Antibody Variants Against a RES Domain-Containing Protein: What Does Each Substitution Do?

The target is a RES domain-containing protein from Terrihabitans soli; the sequence shown may be one domain of it. The binder is an antibody Fv, a heavy-chain and a light-chain variable domain, with residues numbered sequentially along each chain.

Target sequence: MNTDQLIQSHPNPALLILRGVRLILKSRRRWTKGAMARDRFGETVMSYGSDASCFCLYGAVRRASDELGLTSYRSWAITSLNTAAGGCMITFNDREKTRHQDVIALLDRAIQEAA

Starting design: VH: EVQLVESGGGLVQPGGSLRLSCAASGFTLSNYHIHWVRQAPGKGLEWVAVINAGPPRTAYADSVKGRFTISADTSKNTAYLQMNSLRAEDTAVYYCARSTKDDGEVLAYWGQGTLVTVSS VL: DIQMTQSPSSLSASVGDRVTITCRASQDIIFDLAWYQQKPGKAPKLLIYSADKLQSGVPSRFSGSGSGTDFTLTISSLQPEDFATYYCQQHLLSTATFGQGTKVEIK

This is the structural model for those sequences.
């Protein structure tokens, strides 16, 4: 489905991005801290590259919005995540104590609030 | 060519209302975000509001929430800023700007601005 | 909302000087920062976006750097047409907040 079809079939393109992030980060090994994306060897790579194997929240937002052709709605998805976090979702992702399940809970809350 | 033209500025008394228009050409309004940014005389830029004119989404600066409403008429390719309960501190040049398609709310295209003066 | 703080508020410089302006965000914005130039009576002009990407048509003497919360605009050799006010703006959120501005004046 191309970008125009996605927008026509769904009234909130930011929600589509959030659902894409949820899928990207579904398993713990797909999630990281301290970089937007890493390859399978743990080295920092571009979030849009074919060698990216895991992502932080922000990196996953960039990856999902790029793959969906919804980059113009990226800022709304990030705003939704900040609202759900009650603060900066980038800092939330990188805290020492943040676990993968906390990131998933944040995403589920943001998705529910955007629906 | 992308063009934004503001209109509707003028002199208004405190407590009054005014509606600004932002006529867009060279692109389809519903595919982009439109921002209002104001600048008081001799002061800096202050972001005011944003609309995505497709499925409408809006956000406002705290200084204008409850008083200003951003809207769009896609059939006229025009965005609006309805300003109610105007105050002296709302005196400014009001610009409309379009964000780029990529990289978030980067404001690459601006109109010339329209002056709003709130004075008794 | 993300507050943007610029430093200095104004500076005086001579043609040929290297000029550095800083911008601090109240929270981490990664690299989603833009810089604008504004001359009196004109609309702002985009110079740099995503912290270090030069907008088309902008001279290469302008450069940006930084990530996280601290960002810098550099003019490597100031030209007469560069005397203007410069603004930073975060573009991470849908709420596109600006710094208070830095006026660059001739010495």
């Amino acid at each position: 489905m191309n970008t125009d079809q996605l927008i026509q079939s769904h009234p909130n393109p930011a929600l589509l991005i959030l659902r894409g992030v949820r899928l990207i980060l579904k398993s713990r090994r797909r999630w990281t801290k301290g970089a937007m994306a890493r390859d399978r060897f743990g080295e920092t790579v571009m979030s849009y590259g074919s060698d990216a194997s895991c992502f932080c929240l922000y990196g996953a937002v960039r990856r999902a919005s790029d793959e969906l052709g919804l980059t113009s709605y990226r800022s709304w998805a990030i705003t939704s995540l900040n609202t759900a976090a009650g603060g900066c979702m980038i800092t939330f992702n990188d805290r020492e104590k943040t676990r993968h399940q906390d990131v998933i809970a944040l995403l589920d809350r943001a998705i529910q609030e955007a629906a | 060519e992308v063009q934004l033209v503001e209109s509707g500025g003028g002199l208004v008394q405190p407590g009054g209302s005014l509606r600004l228009s932002c006529a867009a050409s060279g692109f389809t309004l519903s595919n982009y975000h439109i921002h209002w940014v104001r600048q008081a005389p001799g002061k800096g830029l202050e972001w005011v509001a944003v609309i995505n004119a497709g499925p409408p989404r809006t956000a406002y600066a705290d200084s204008v929430k409850g008083r200003f409403t951003i809207s769009a008429d896609t059939s006229k390719n025009t965005a609006y800023l309805q300003m109610n309960s105007l105050r002296a501190e709302d005196t400014a040049v009001y610009y409309c700007a379009r964000s780029t398609k990529d990289d978030g709310e980067v404001l690459a295209y601006w109109g010339q601005g329209t002056l709003v003066t709130v004075s008794s | 909302d993300i507050q943007m703080t610029q430093s200095p508020s104004s500076l005086s410089a001579s043609v040929g000087d290297r000029v550095t302006i800083t911008c601090r965000a109240s929270q981490d914005i990664i690299f989603d920062l833009a810089w604008y130039q504004q001359k009196p009576g004109k609309a702002p002009k985009l110079l740099i976006y995503s912290a270090d990407k030069l907008q088309s048509g902008v001279p290469s003497r302008f450069s940006g750097s930084g990530s996280g919360t601290d960002f810098t605009l550099t003019i490597s050799s100031l030209q007469p047409e560069d005397f203007a006010t410069y603004y930073c703006q975060q573009h991470l959120l849908s709420t596109a907040t600006f710094g208070q501005g830095t006026k660059v004046e001739i010495k």

Everything here, from the poses to the binding effects, is computed from modelled structures, and nothing has been measured.

In its modelled pose, the starting design sits mainly on helical target residues, notably Y58, R62, the stretch from T71 to W76, I78, T79 and I90, with a loop around P11 and N12 at one edge. The heavy chain covers the loop, Y73 and W76: V50 and R57 pack against W76, the H33 side chain hydrogen-bonds to the backbone of S72, and E105 hydrogen-bonds to S75. The light chain lays I30, L92 and L93 over a greasy patch formed by Y58, I78, T79 and I90, while D32 hydrogen-bonds to Y58. This design is the first incumbent. Each variant is compared with the incumbent and replaces it only by scoring above it.

1. Light-chain L93 packs against the target's I78 and T79. What happens if a small polar side chain takes its place, through the substitution L93->S? The variant scores below the incumbent, which stays. No reliable pose emerges for S93, so its contacts are unknown. As this is the only substitution, the drop belongs to it; a likely reason is that serine offers too little hydrophobic surface for I78.

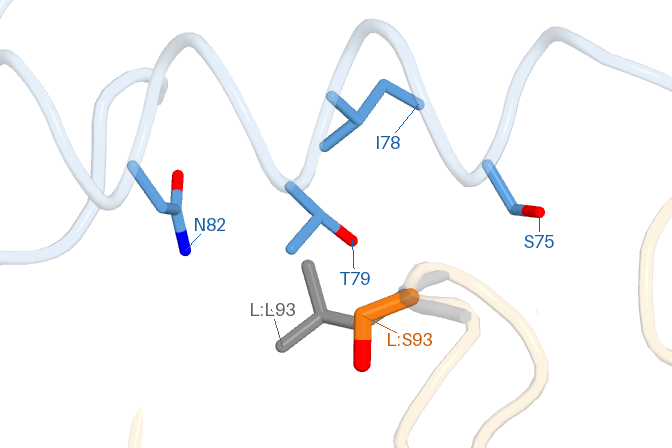
Light-chain L93->S laid onto the earlier design's pose, near target residues S75, I78, T79 and N82; the old side chain is gray, the new one orange and the target blue. Here and below, any dashes link polar atoms that lie close in one sampled model; a bond that most other predictions lack is treated as absent in the text.

2. Heavy-chain A59 makes only slight contact with the target's W76, while light-chain L92 packs on Y58, I78 and I90. How does the pair A59->T and L92->V fare? It is inferior by the score, and the incumbent holds. The model does not place either new residue with confidence. Valine is smaller than leucine and may fill the greasy patch less well, but the two substitutions came together, so the loss cannot be assigned to one.

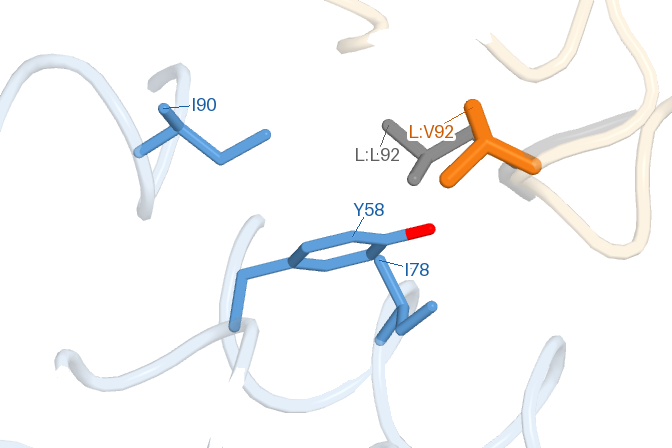
Light-chain L92->V near target residues Y58, I78 and I90.

3. Heavy-chain T58 grazes W76, and heavy-chain E105 hydrogen-bonds to the target's S75 and packs on it. Do T58->I and E105->Q together change the picture? Hardly: the variant scores level with the incumbent, which is kept. The pose is too uncertain to list new contacts. Glutamine is still polar and close to glutamate in size, which may be why losing the charge costs nothing visible, though an effect of one substitution could be masking the other.

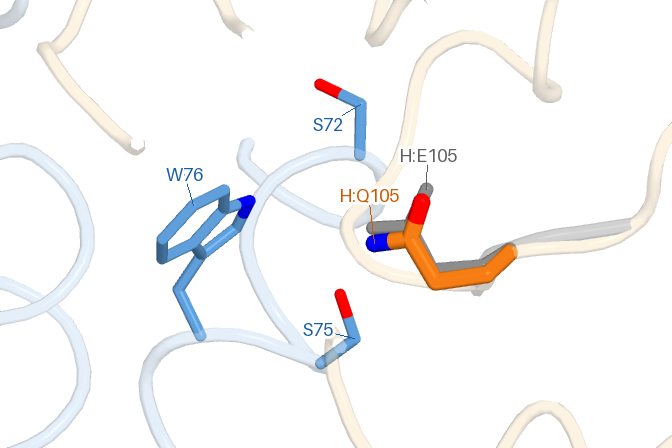
Heavy-chain E105->Q laid onto the earlier design's pose, near target residues S72, S75 and W76.

4. Heavy-chain S30 lightly touches the target's Y73, and light-chain D32 hydrogen-bonds to Y58. What do S30->G and D32->Y do as a pair? Computed binding goes down, and the incumbent remains. Where the new side chains settle is unclear. One plausible cost is the loss of a negative charge at light-chain 32, since the target's R62 and R74 lie nearby, but S30->G may contribute too.

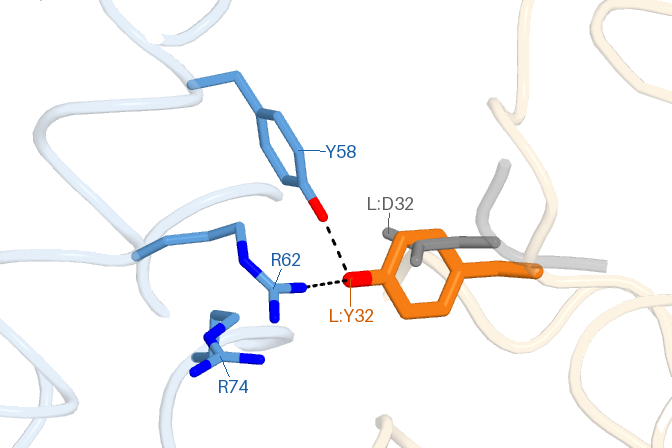
Light-chain D32->Y near target residues Y58, R62 and R74.

5. Heavy-chain P55 packs on the target's P11. If P55->V is combined with the same light-chain D32->Y, which again replaces the residue bonded to Y58, does the result differ? The variant underperforms the incumbent in silico, so nothing is carried forward. Its pose is not dependable. The missing acid at light-chain 32 is again a reasonable suspect, yet the part played by V55 cannot be separated out.

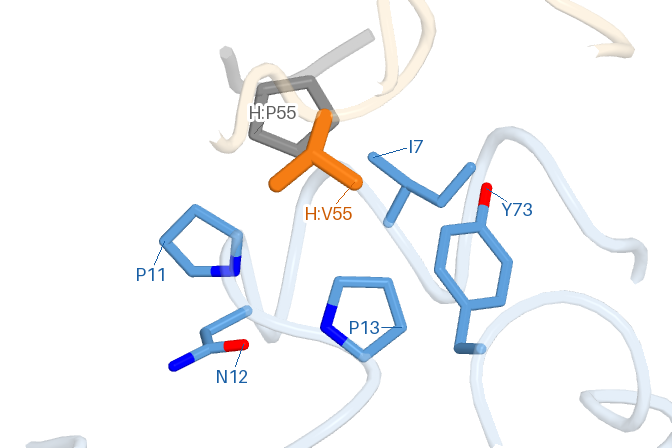
Heavy-chain P55->V near target residues I7, P11, N12, P13 and Y73.

6. Heavy-chain K101 meets the target through a hydrogen bond between its own backbone and that of S72, and light-chain I29 has no steady target contact. What follows from K101->R with I29->F? The score falls below the incumbent's, and the incumbent stays. No trustworthy contacts can be read for either new residue. K101->R keeps the positive charge, so charge does not explain the drop; the bulkier F29 might disturb its loop, but that is only a possibility.

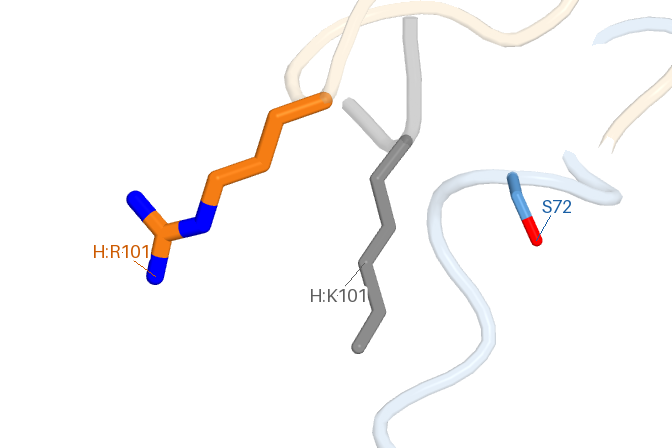
Heavy-chain K101->R laid onto the earlier design's pose, near target residue S72.

7. Heavy-chain V50 packs on W76, and light-chain L92 packs on Y58, I78 and I90. Can V50->W and L92->S, one much larger and one smaller and polar, improve on them? By the score this variant is inferior, and the incumbent is unchanged. Its modelled placement is not secure. Serine probably gives up hydrophobic contact at light-chain 92, while W50 may be too big for its place; the pairing leaves both ideas open.

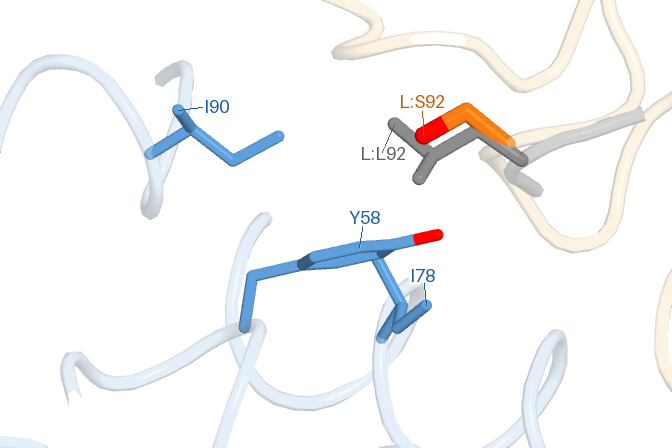
Light-chain L92->S laid onto the earlier design's pose, near target residues Y58, I78 and I90.

8. Now light-chain L92, on its patch of Y58, I78 and I90, changes along with light-chain S94, which packs on W76 and hydrogen-bonds to T79 through both its backbone and its side chain. Are L92->I and S94->G an improvement? The variant scores below the incumbent, which survives. The contacts of I92 and G94 cannot be called. Isoleucine is as greasy as leucine, so hydrophobicity alone does not account for the result; glycine, lacking a side chain, may give up packing on W76.

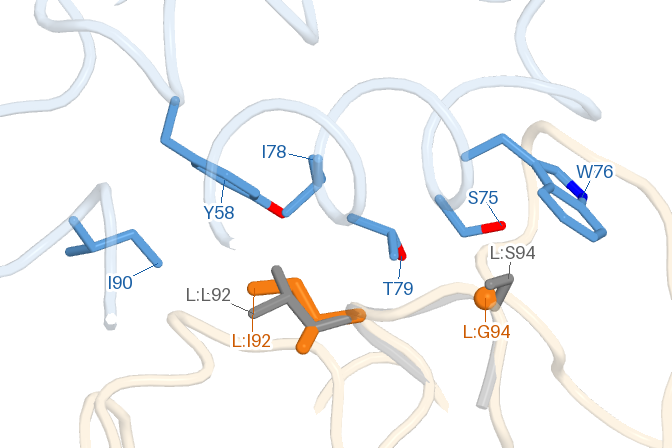
Light-chain L92->I and S94->G laid onto the earlier design's pose, near target residues Y58, S75, W76, I78, T79 and I90.

9. Heavy-chain N52 packs on the target's Y73, and light-chain D32 hydrogen-bonds to Y58. What if N52->G trims the first while D32->E lengthens the second and keeps its charge? The variant far outperforms the incumbent in silico and becomes the new incumbent, carrying both substitutions forward. E32 keeps the bond to Y58 and adds salt bridges with R62 and R74, whereas G52 only brushes Y73 and W76. The backbones of heavy-chain A53 and D102 also gain hydrogen bonds, to Y73 and R74. The new salt bridges are a likely source of the gain, but N52->G came along and its share is unknown.

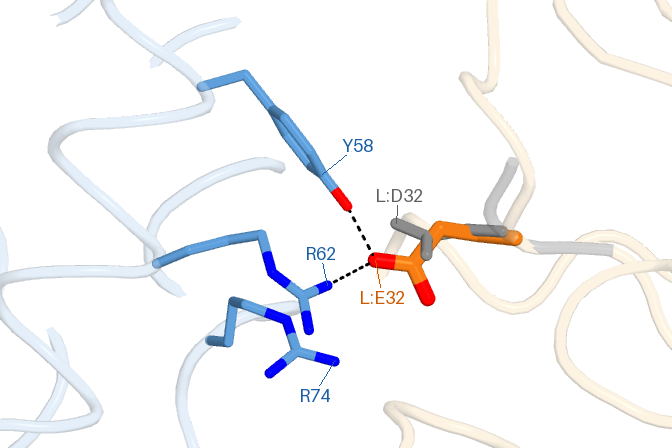
Light-chain D32->E near target residues Y58, R62 and R74.

10. In this new incumbent, light-chain L92 packs on Y58 and I78, and light-chain S94 packs on W76 and bonds to T79 through backbone and side chain. Where do L92->F and S94->A lead? Computed binding goes up, and both substitutions join the incumbent. F92 reaches Y58, I78 and I90; A94 keeps its packing and its backbone bond to T79 but loses the side-chain bond. Elsewhere, heavy-chain D103 gains a salt bridge with R74, the D102 backbone now bonds to T71, and light-chain F31 packs on R62, while K101 loses its backbone bonds to T71 and S72 and H33 its packing on W76. The larger aromatic ring probably suits this greasy patch, though the pair was not split.

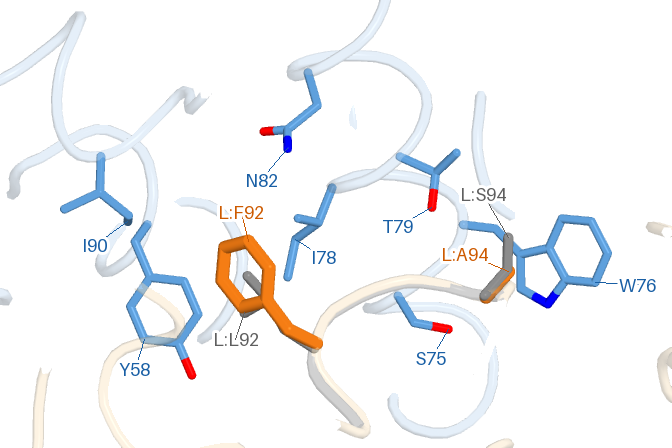
Light-chain L92->F and S94->A near target residues Y58, S75, W76, I78, T79, N82 and I90.

11. Heavy-chain E105 hydrogen-bonds to the target's S75. Does reversing its charge, with E105->R alone, help or hurt? The variant scores far below the incumbent, which stays in place. Oddly, R105 keeps the bond to S75 and adds packing on S75 and W76; H33 also packs on W76, and R57 gains a hydrogen bond to N12. The contacts therefore do not explain the fall. A positive charge close to the target's R74 may be unfavourable.

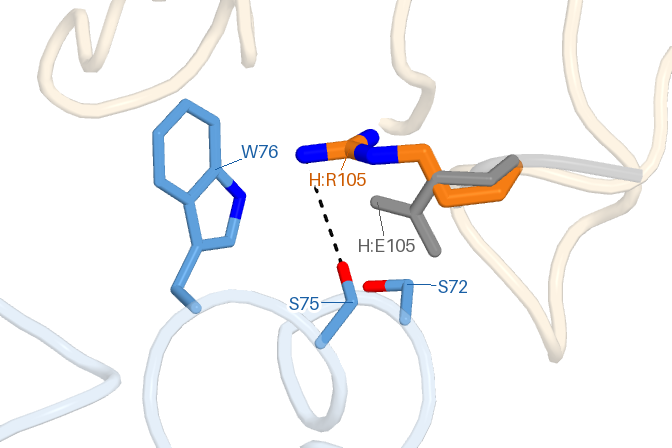
Heavy-chain E105->R near target residues S72, S75 and W76.

12. Heavy-chain R57 packs on N12 and W76, and light-chain A94 packs on W76 with its backbone bonded to T79. What becomes of the design with R57->E and A94->V? It is much inferior by the score, and the incumbent is retained. E57 keeps W76 but loses N12; V94 keeps the backbone bond and packs on S75, W76 and T79. H33 trades packing on S72 for W76, K101 regains its backbone bond to S72, A59 loses W76, and the D102 backbone loses T71. An acid at heavy-chain 57 may fit poorly beside W76, but the two substitutions are not separated.

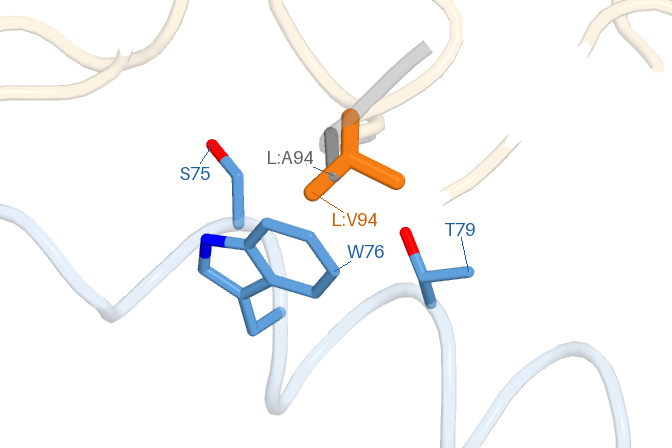
Light-chain A94->V near target residues S75, W76 and T79.

13. The same heavy-chain R57, touching N12 and W76, can also lose its charge altogether. How does R57->L do on its own? It is superior by the score and becomes the incumbent. L57 packs on N12, P13, Y73 and W76, a broader set than arginine reached. Because nothing else was changed, the predicted gain belongs to this substitution, and the likely reason is that an uncharged, greasy side chain suits the proline and aromatic rings here.

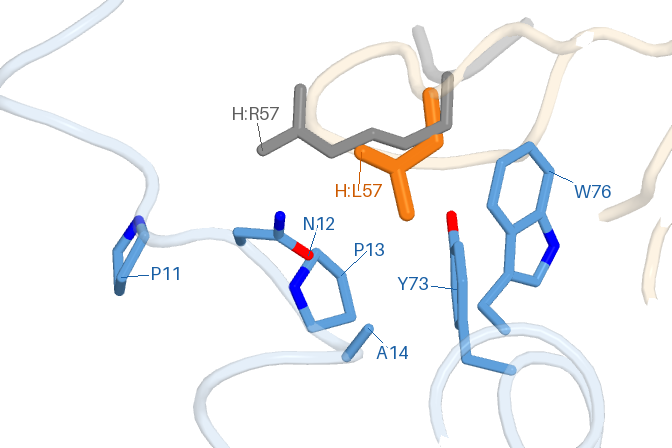
Heavy-chain R57->L near target residues P11, N12, P13, A14, Y73 and W76.

14. Heavy-chain K101 now only skims T71 and S72, while E105 hydrogen-bonds to S75. Do K101->E and E105->S shift the balance? The score is essentially unchanged, so the incumbent stays. E101 just touches S72, and S105 still bonds to S75. The backbone of heavy-chain G54 gains a bond to Y73, and that of light-chain A94 gains one to the backbone of S75. Keeping a polar group opposite S75 may explain the even result, although opposing effects could cancel.

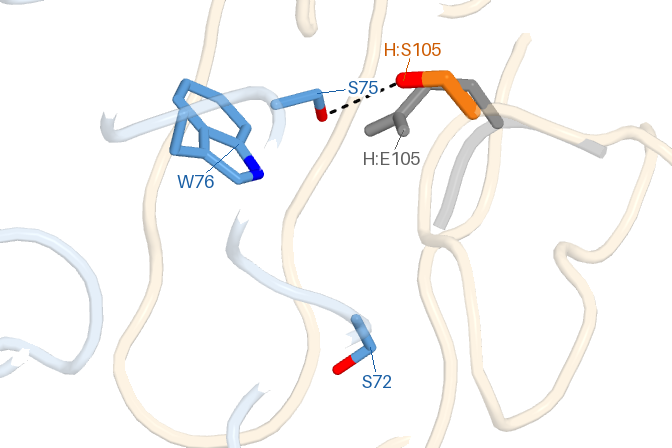
Heavy-chain E105->S near target residues S72, S75 and W76.

15. Heavy-chain P55 packs on the target's H10 in this incumbent. Is P55->L, with its longer and more flexible side chain, any better? The two score about the same, and the incumbent is kept. L55 packs on H10 and P13, and its backbone bonds to Y73. Against that, the A53 backbone loses its bond to Y73 and the D102 backbone its bond to T71, so gains and losses may roughly offset.

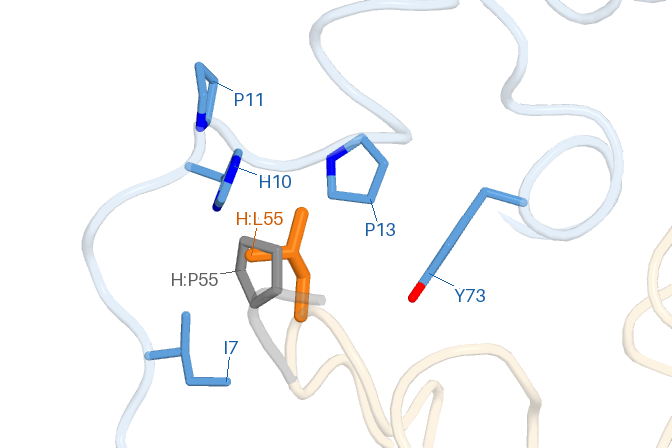
Heavy-chain P55->L near target residues I7, H10, P11, P13 and Y73.

16. Heavy-chain G54 barely meets Y73, and light-chain L93 packs on I78 and T79. What do G54->S and L93->R bring together? The variant scores far below the incumbent, which is not replaced. The model settles on no clear placement for S54 or R93. A charged side chain is probably a poor match for I78, but G54->S could share the blame.

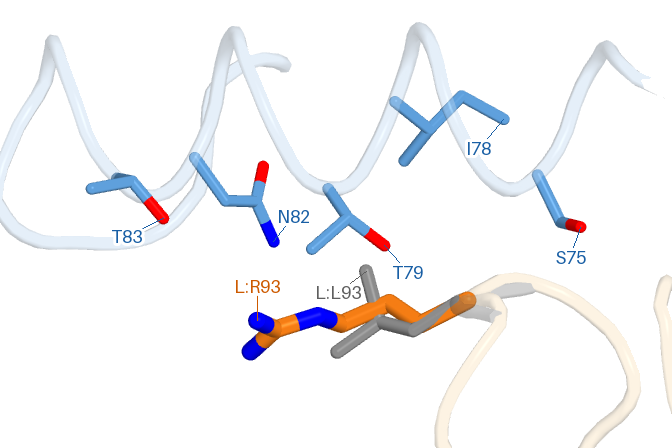
Light-chain L93->R near target residues S75, I78, T79, N82 and T83.

The best design overall is therefore the incumbent from the R57->L step. It differs from the start by heavy-chain N52->G and R57->L and light-chain D32->E, L92->F and S94->A, and it scores far above the starting design.

Best design: VH: EVQLVESGGGLVQPGGSLRLSCAASGFTLSNYHIHWVRQAPGKGLEWVAVIGAGPPLTAYADSVKGRFTISADTSKNTAYLQMNSLRAEDTAVYYCARSTKDDGEVLAYWGQGTLVTVSS VL: DIQMTQSPSSLSASVGDRVTITCRASQDIIFELAWYQQKPGKAPKLLIYSADKLQSGVPSRFSGSGSGTDFTLTISSLQPEDFATYYCQQHFLATATFGQGTKVEIK

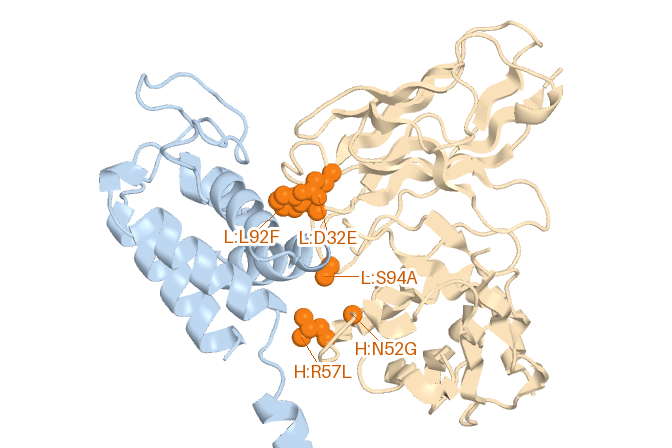
The whole final complex, with the target pale blue, the binder pale orange, and the side chains that differ from the start shown as orange spheres.

What does this target want from a binder? The predictions favor a greasy light-chain surface over Y58, I78, T79 and I90. Position 93 is best left as leucine: serine alone lowers the score, and arginine falls much further, though in a pair. At 92, phenylalanine is in the best design, while valine, serine and isoleucine all appear in losing pairs. Beside this patch, light-chain 32 calls for an acid that can reach R62 and R74. Glutamate does so in a winning pair, and tyrosine loses in both of its pairs. Position 94 seems to need little more than a small side chain and its backbone bond to T79; alanine is in a winning pair, glycine and valine in losing ones.

On the heavy chain, position 57 favors a hydrophobic side chain against N12, P13, Y73 and W76. Leucine alone beats arginine, and glutamate sits in a pair that falls far. Position 105 faces S75 and appears to tolerate neutral polar residues, since glutamine and serine hold level in pairs, but arginine should be avoided. Position 55 accepts leucine in place of proline without gain. Glycine at 52 belongs to the best design, but its own value remains untested. The broad lesson is to match grease with grease, place acids near the target's arginines, and keep positive charge away from heavy-chain 105 and, more tentatively, light-chain 93.